# Mutating a minibinder against an FCD domain-containing protein

The target was an FCD domain-containing protein from Mesorhizobium sp. INR15.

Target sequence: MRVERVIKDYRCGASPVREALNRLAAEGLLERYDQRGFSIRSVSAKELEELTRTRCWLEERALSESITNRTTAWEERLVLALHKLSRASRHVQEKPSSRDPEWEKVHLDFHQALISACRSNFLITFCNQIADQMHRYRVLTISEDAQRDCMEEHRLIAEAALDGDIGKAVAALIAHYNKSAELCQAKLG

Starting minibinder: QPVTLTIIVDDDFTFEQVLEAFLDFAKKNFGDDEVKKLKDVIDDDDLDDLDIIREALKLIIRANQ

Modelled complex:
Amino acid sequence: MRVERVIKDYRCGASPVREALNRLAAEGLLERYDQRGFSIRSVSAKELEELTRTRCWLEERALSESITNRTTAWEERLVLALHKLSRASRHVQEKPSSRDPEWEKVHLDFHQALISACRSNFLITFCNQIADQMHRYRVLTISEDAQRDCMEEHRLIAEAALDGDIGKAVAALIAHYNKSAELCQAKLG
Amino acid sequence: QPVTLTIIVDDDFTFEQVLEAFLDFAKKNFGDDEVKKLKDVIDDDDLDDLDIIREALKLIIRANQ
């Protein structure tokens, strides 16, 4: 059953309420509905399991291809992304309980760097769509799960990828995603 | 089953009216424990309006599974 409420606009343009809701939509908690409306995003343990499994399938292939095709530019991008993630992870330890947007940005960039040499823009697009769908689950659990100290997991993935060890890199990536999903599932339920 | 909440933004709606809409939605769709948790967030003096709405929204989404 759908419930709608009307929130009036300010006559001189920008509404503080509208601006706040736009920020929450950018954070992944709301979907835009029409030009002026917002709807909550639904979640479920079943959807999280399916998203995680599909993400693992797609990124196993994407990471495998990326390592097979690796170039100096790809390696340099990955090293830099890992370094930025390491710095952002250290900074998060100094913050109160709120989510760190800089950490989320460099974390996303790290995972995008991993798959960037897979030579399929379609596969990259599908991986990005799944990651975007996963974002709403991360936002709901951020203070407890998304900010957990997983730096060693990311380091292990990157080191195996830079060594050209597809089997090890893929296994580390899948373990990382399954661990994160287990923690998110616990918080949903 | 999950229930959709849609908010249509209009000229003179306030943050208090958004929070009242959240409370009304929770009262209609969730139990007393969830409504109490939502009231506790709304009454948190340490949060500004945006943070109150963010935390209230997280509670609603998690309850609306």
């Amino acid at each position: 059953m759908r419930v709608e409420r009307v929130i009036k606009d300010y006559r001189c343009g920008a509404s503080p309420v509208r601006e706040a809701l736009n920020r929450l939509a950018a954070e992944g908690l709301l979907e835009r509905y029409d030009q002026r409306g917002f709807s909550i995003r639904s979640v479920s343990a079943k959807e999280l399991e399916e998203l995680t499994r599909t993400r693992c399938w797609l990124e196993e292939r994407a990471l495998s291809e990326s390592i097979t095709n690796r170039t100096t530019a790809w390696e340099e991008r990955l090293v830099l992304a890992l370094h930025k993630l390491s710095r952002a992870s250290r900074h998060v330890q100094e913050k109160p309980s709120s989510r760190d947007p800089e950490w989320e940005k460099v974390h996303l960039d790290f995972h995008q760097a991993l798959i960037s040499a897979c030579r399929s823009n379609f596969l990259i697009t599908f991986c990005n769509q799944i990651a975007d769908q996963m974002h709403r689950y991360r936002v709901l659990t951020i203070s407890e799960d998304a900010q957990r100290d997983c730096m060693e997991e990311h380091r292990l993935i990157a080191e195996a990828a830079l060594d050209g060890d597809i089997g090890k890199a893929v296994a580390a990536l899948i373990a990382h995603y399954n661990k994160s999903a287990e923690l998110c599932q616990a918080k949903l339920g | 089953q999950p229930v959709t909440l849609t908010i249509i933004v209009d000229d003179d709606f306030t943050f208090e009216q958004v929070l009242e809409a959240f409370l009304d939605f929770a009262k209609k769709n969730f139990g007393d424990d969830e409504v109490k948790k939502l009231k506790d967030v709304i009454d948190d003096d340490d949060l500004d309006d945006l943070d109150i709405i963010r935390e209230a929204l997280k509670l609603i989404i998690r309850a609306n599974q």

All structures and binding changes described here were predicted by a computer model, and none was measured.

1. T14S, R54W and L57W made a variant that ranked far worse than the starting design. In the binder's third helix, R54 had formed a salt bridge with target E27, and L57 had rested against target L29, L30 and I40. Binder T14 had only grazed target V17. The variant could not be placed reliably, perhaps because the tryptophans crowded the interface or because the salt bridge was gone.

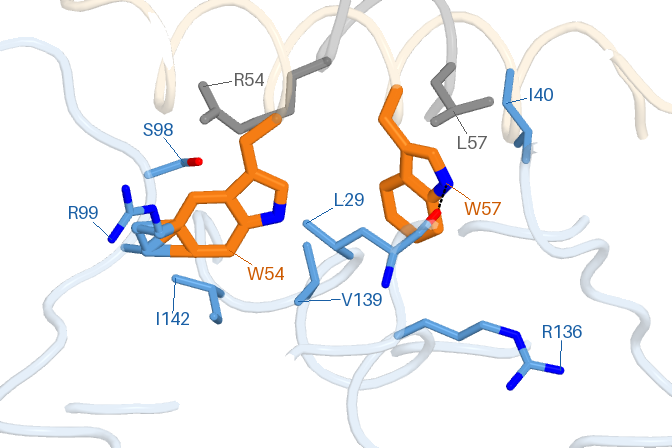
R54W and L57W near target L29, I40 and V139, with old side chains in gray, new ones in orange and target residues in blue. Only one of the repeated predictions is pictured each time, with dashes for its possible hydrogen bonds; the discussion ignores those that don't recur across predictions.

2. With F13L and K58V, computed binding stayed about level with the current lead, still the starting design. The loop leucine settled against target V17, which phenylalanine had only brushed. Valine kept the lysine's contacts with target L29 and L140 but lost V139, suggesting that the lysine's hydrocarbon stem mattered more than its charge.

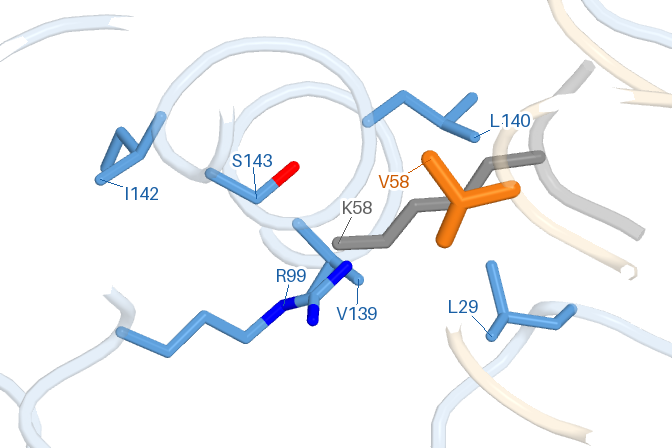
K58V beside target L29, V139 and L140.

3. The T4V and R62A variant ranked about the same as the current lead. The binder shifted, moving the backbone hydrogen bond at its position 4 from target V3 to I40 and bringing its Q1 to target R41 and S42. Alanine gave up the arginine's contacts with target L140 and K187, so gains and losses may have cancelled.

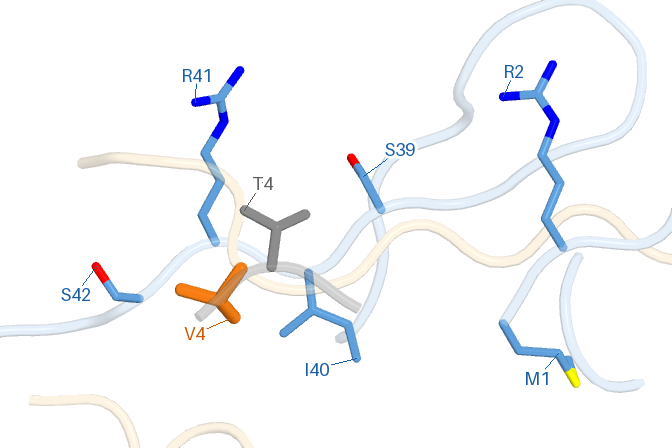
T4V near target I40, R41 and S42.

4. V9D and D12H left computed binding essentially unchanged. In this binder loop, aspartate traded the valine's contact with target F38 for a salt bridge to target R18, keeping the backbone hydrogen bond to target R36. Histidine lay against target D9 and R11. Together, the new polar contacts brought no net advantage.

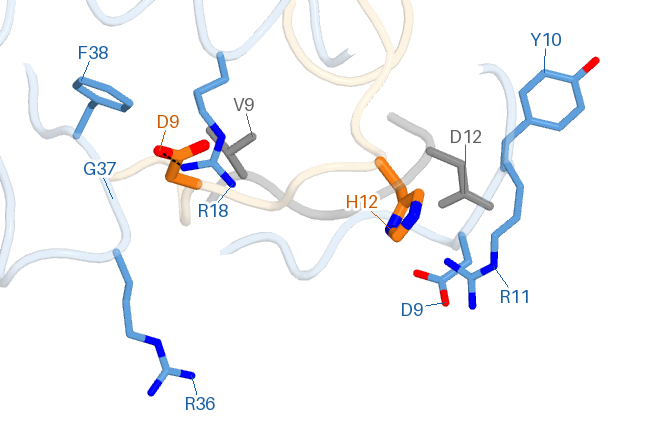
V9D and D12H among target D9, R11, R18, R36 and F38.

5. A variant carrying I60T, R62V and N64E was predicted to bind more weakly. At the end of the binder's third helix, positions 60 and 64 lost touch with target I40, and position 62 left target L140 and K187. Since the R62A variant had held level, the polar replacements near hydrophobic I40 were plausible causes, though neither was tested alone.

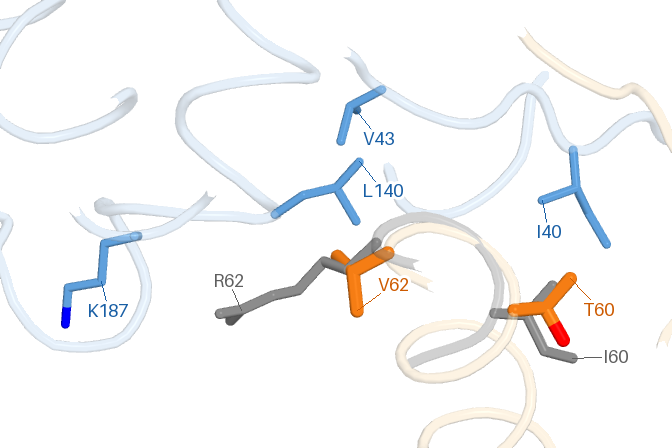
R62V and I60T with target I40, V43, L140 and K187.

6. D10N, D11E and I61R sent computed binding sharply down, and the model found no dependable placement. Binder D10 and D11 had touched target K8 and Y10, while binder I61 had nestled among target L29, V43 and L140. Putting a charged arginine into that hydrophobic patch seemed more likely to hurt than the conservative loop changes.

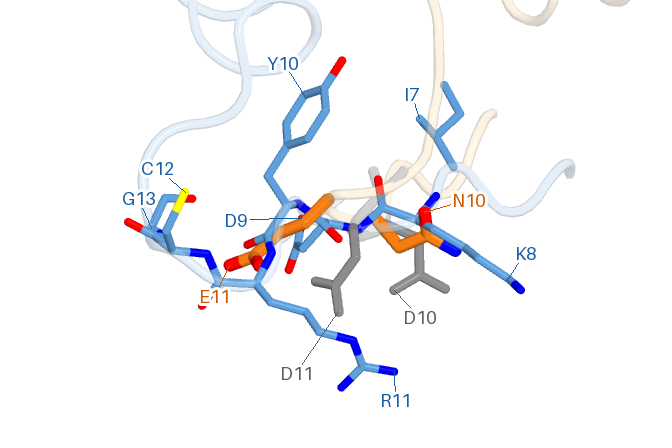
D10N and D11E near target K8 and Y10, with the variant laid onto the earlier design's pose.

7. Combining T6V with R62Y gave a variant that ranked far worse, with an uncertain binding position. In the binder's strand, T6 had touched target E4 and Y33 and hydrogen-bonded to target S39. Valine lacks the hydroxyl, but other variants had lost that bond at no cost. Its greasier surface or a poor fit of tyrosine near target L140 could have been responsible.

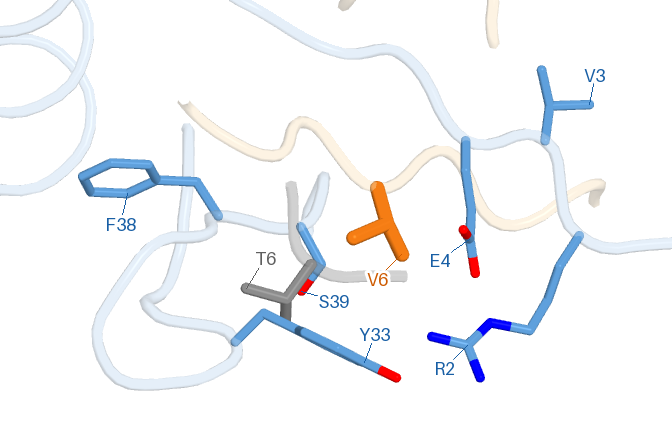
T6V beside target E4, Y33 and S39.

8. The F13V, V18I and I60K variant was predicted to bind much more weakly. The original residues had only skimmed the target, F13 and V18 near target V17 and I60 near target I40. No trustworthy complex emerged, and such light contacts did not explain the drop. The binder's own packing may have suffered.

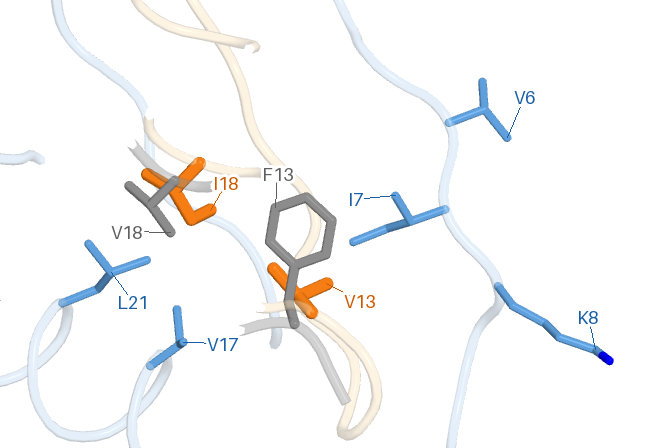
F13V and V18I near target K8, V17 and L21.

9. I8R and F13W made little difference to the ranking. Arginine in the binder's strand exchanged a contact with target Y33 for a salt bridge to target D34, while tryptophan only grazed target V17. As in variant 4, new charge pairing came without an overall gain.

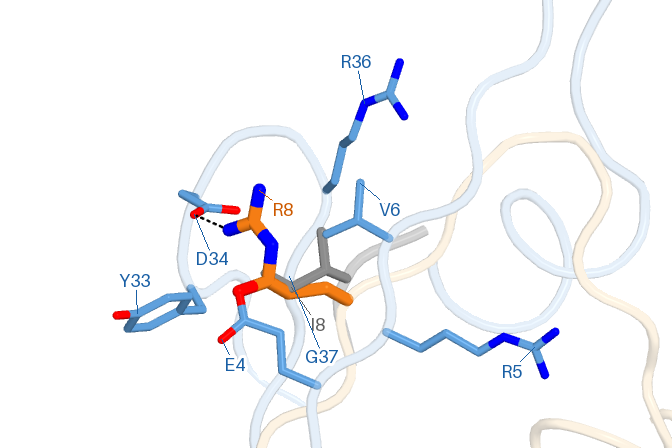
I8R next to target Y33, D34 and R36.

10. After R54F and R62E, computed binding fell steeply, and the binder's position could not be trusted. Phenylalanine could not replace the salt bridge to target E27, and glutamate put a negative charge where arginine had met target L140 and the K187 backbone. The resemblance to variant 1 pointed toward binder R54, although neither variant isolated it.

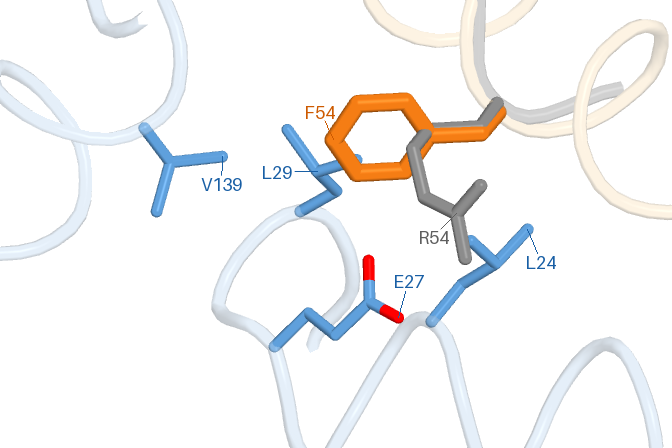
R54F near target L24, E27 and L29, with the variant laid onto the earlier design's pose.

11. The pair D24F and Q65L ranked worse than the current lead. The binder's terminal Q65 had leaned on target V43 and L188 and hydrogen-bonded to the L188 backbone, whereas binder D24 had merely brushed target R5. Neither replacement held a lasting contact, so losing the glutamine's anchor was the likelier explanation.

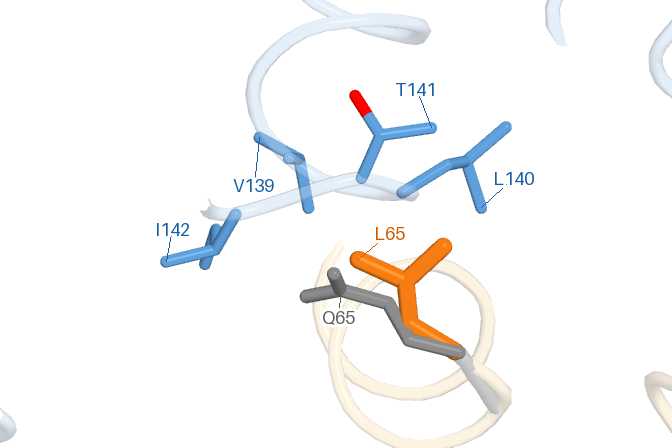
Q65L near target V139, L140 and I142, with the old binder laid onto the new pose.

12. With L5F, K39Q and R62I, computed binding went up greatly, and all three were carried forward in the new lead. Phenylalanine kept the strand's backbone hydrogen bond and packing with target I40, using a larger side chain. Isoleucine lost the hydrogen bond to target K187 but fitted against L140, K187 and L188, a largely nonpolar surface likely to suit it. Binder position 39 stayed off the interface. Elsewhere, binder D11 paired with target R18, and binder L57 moved from target L29 to L24. No single mutation could be given the credit.

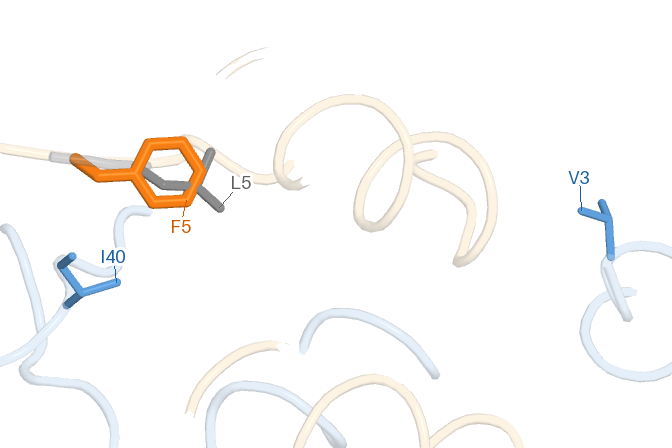
L5F beside target V3 and I40.

13. V9I, F15L and L57T produced a variant that ranked worse than this lead. Isoleucine reached target L21 but left V17 and R18. In the binder's first helix, leucine kept target V17 but lost P16 and A20, while threonine in the third exchanged target L24 for L29 and I40. Binder I62 also slipped off target L140 and L188. Poorer hydrophobic coverage may have outweighed new salt bridges to target K95.

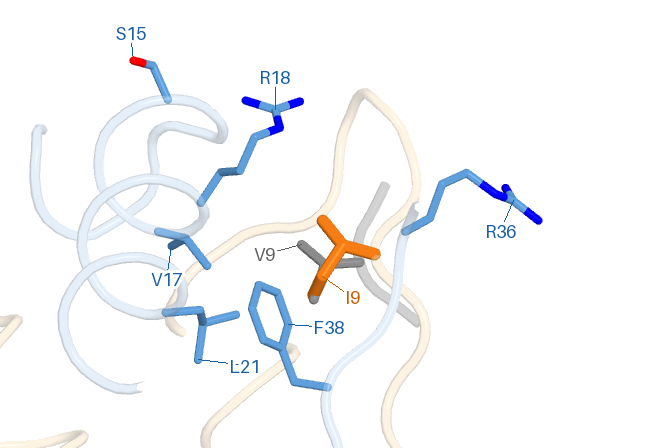
V9I among target V17, R18, L21 and F38.

14. F5Y, E16L and D48Q lowered computed binding. The binder shifted, and tyrosine kept the backbone hydrogen bond to target I40 but no longer lay against it, possibly because its hydroxyl suited that nonpolar spot poorly. Binder L16 only skimmed target V3 and I7, and binder position 48 had no stable contact before or after.

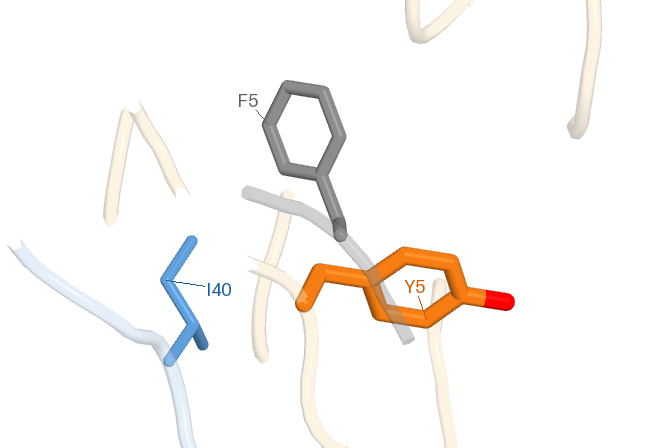
F5Y next to target I40.

15. The variant with F5T and K58H was predicted to bind far more weakly. Threonine also kept the backbone bond to target I40 while losing the packing, and histidine swapped target L29 for V139. The binder moved, pulling its L50 off target L24 and its I62 off target L140. This fitted a preference for a sizeable nonpolar residue at position 5, though histidine may have contributed.

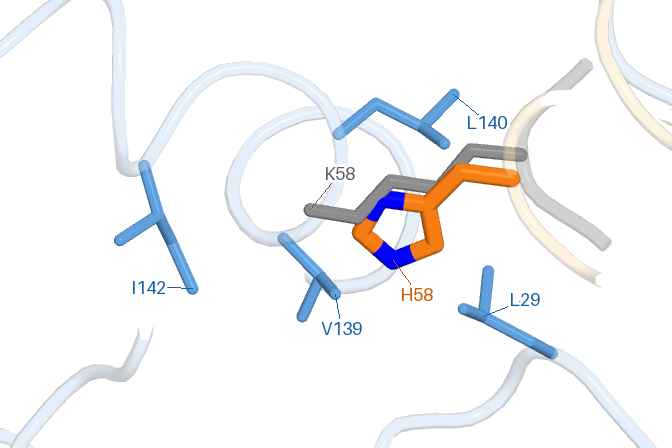
K58H beside target L29, V139 and L140.

16. With D12G and A56M, computed binding went down. Neither binder position had held a steady contact, and afterward glycine only brushed target A14, so direct contacts explained little. Binder I62 lost target L140, hinting at an indirect effect of a floppier loop or a bulkier residue in the third helix.

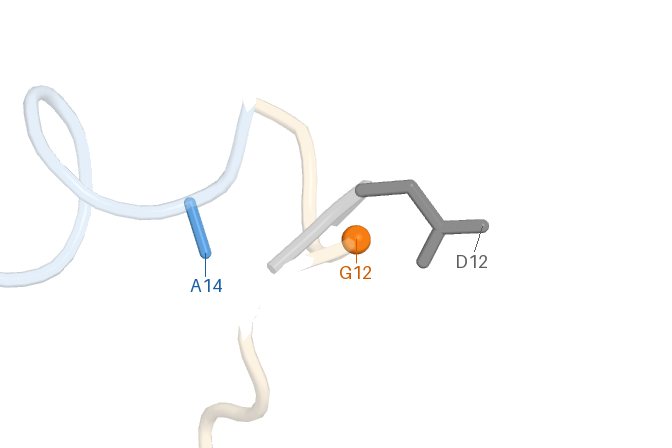
D12G near target A14.

17. F13M and L50E ranked about level with the current lead. Methionine remained at the fringe, near target V17. Glutamate in the third helix kept target A20, lost L24 and formed a salt bridge with R23, but it also approached the target's negative E27. Repulsion and lost packing may have offset the attraction.

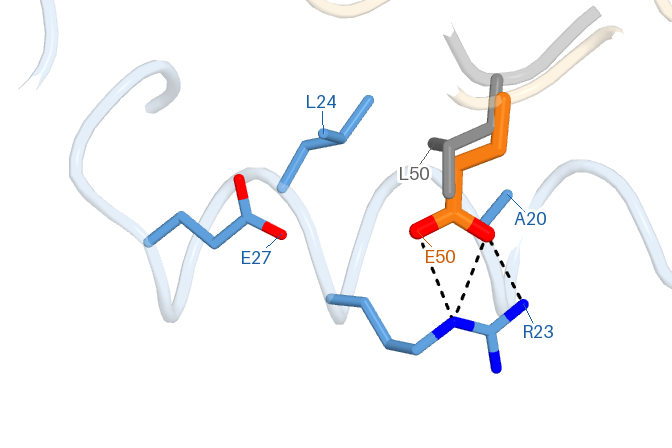
L50E among target A20, R23, L24 and E27.

18. The V3A and I8D variant was predicted to bind more tightly and became the lead. Alanine dropped a faint contact with target I40. Aspartate lost the isoleucine's contact with target R36 and sat near the like-charged target D34, while binder T6 lost its hydrogen bond to target S39. These contact changes did not explain the gain, and neither mutation was tested alone.

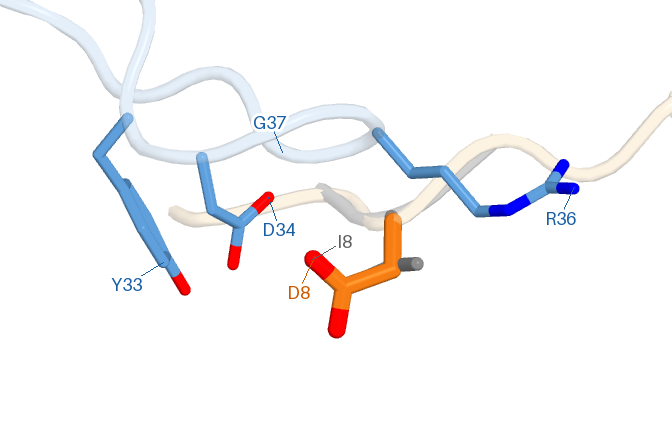
I8D near target Y33, D34 and R36.

That last variant was the best design overall. It carried V3A, L5F, I8D, K39Q and R62I, and ranked far better than the start.

Final minibinder: QPATFTIDVDDDFTFEQVLEAFLDFAKKNFGDDEVKKLQDVIDDDDLDDLDIIREALKLIIIANQ

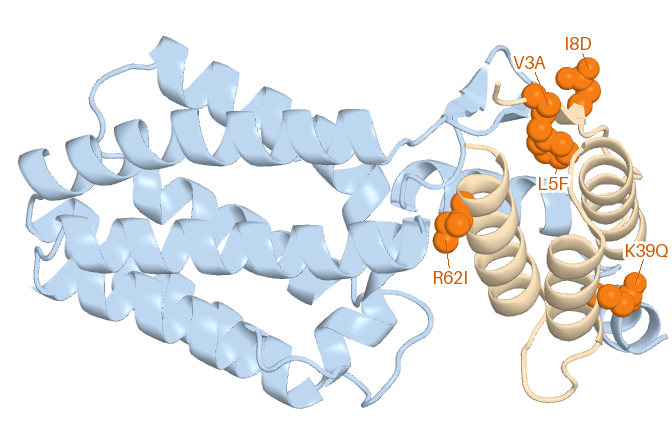
The final complex, with the target in pale blue, the binder in pale orange and side chains that differ from the start as orange spheres.

For this target, the predictions favored a binder strand and loop whose F5, I7 and V9 made backbone hydrogen bonds to target I40, F38 and R36. The best designs had phenylalanine at position 5, while variants with tyrosine or threonine there ranked lower. Nearby, acidic binder D11 paired with target R18 and R36, and aromatic binder F15 covered target P16, V17 and A20.

They also favored a mostly nonpolar face on the binder's third helix: I53 and L57 on target L24, I61 among target L29, I40, V43 and L140, and I62 against target L140, K187 and L188. The polar residues that seemed worth keeping were binder R54, opposite target E27, and binder Q65, bonded to the target's L188 backbone.

Because mutations always came in groups, the cautions remained inferences. The predictions disfavored variants with an aromatic residue at binder position 54, tryptophan or threonine at 57, a charge at 61 or leucine at 65. Variants that traded hydrophobic contacts for salt bridges at binder positions 8, 9 or 50 only broke even.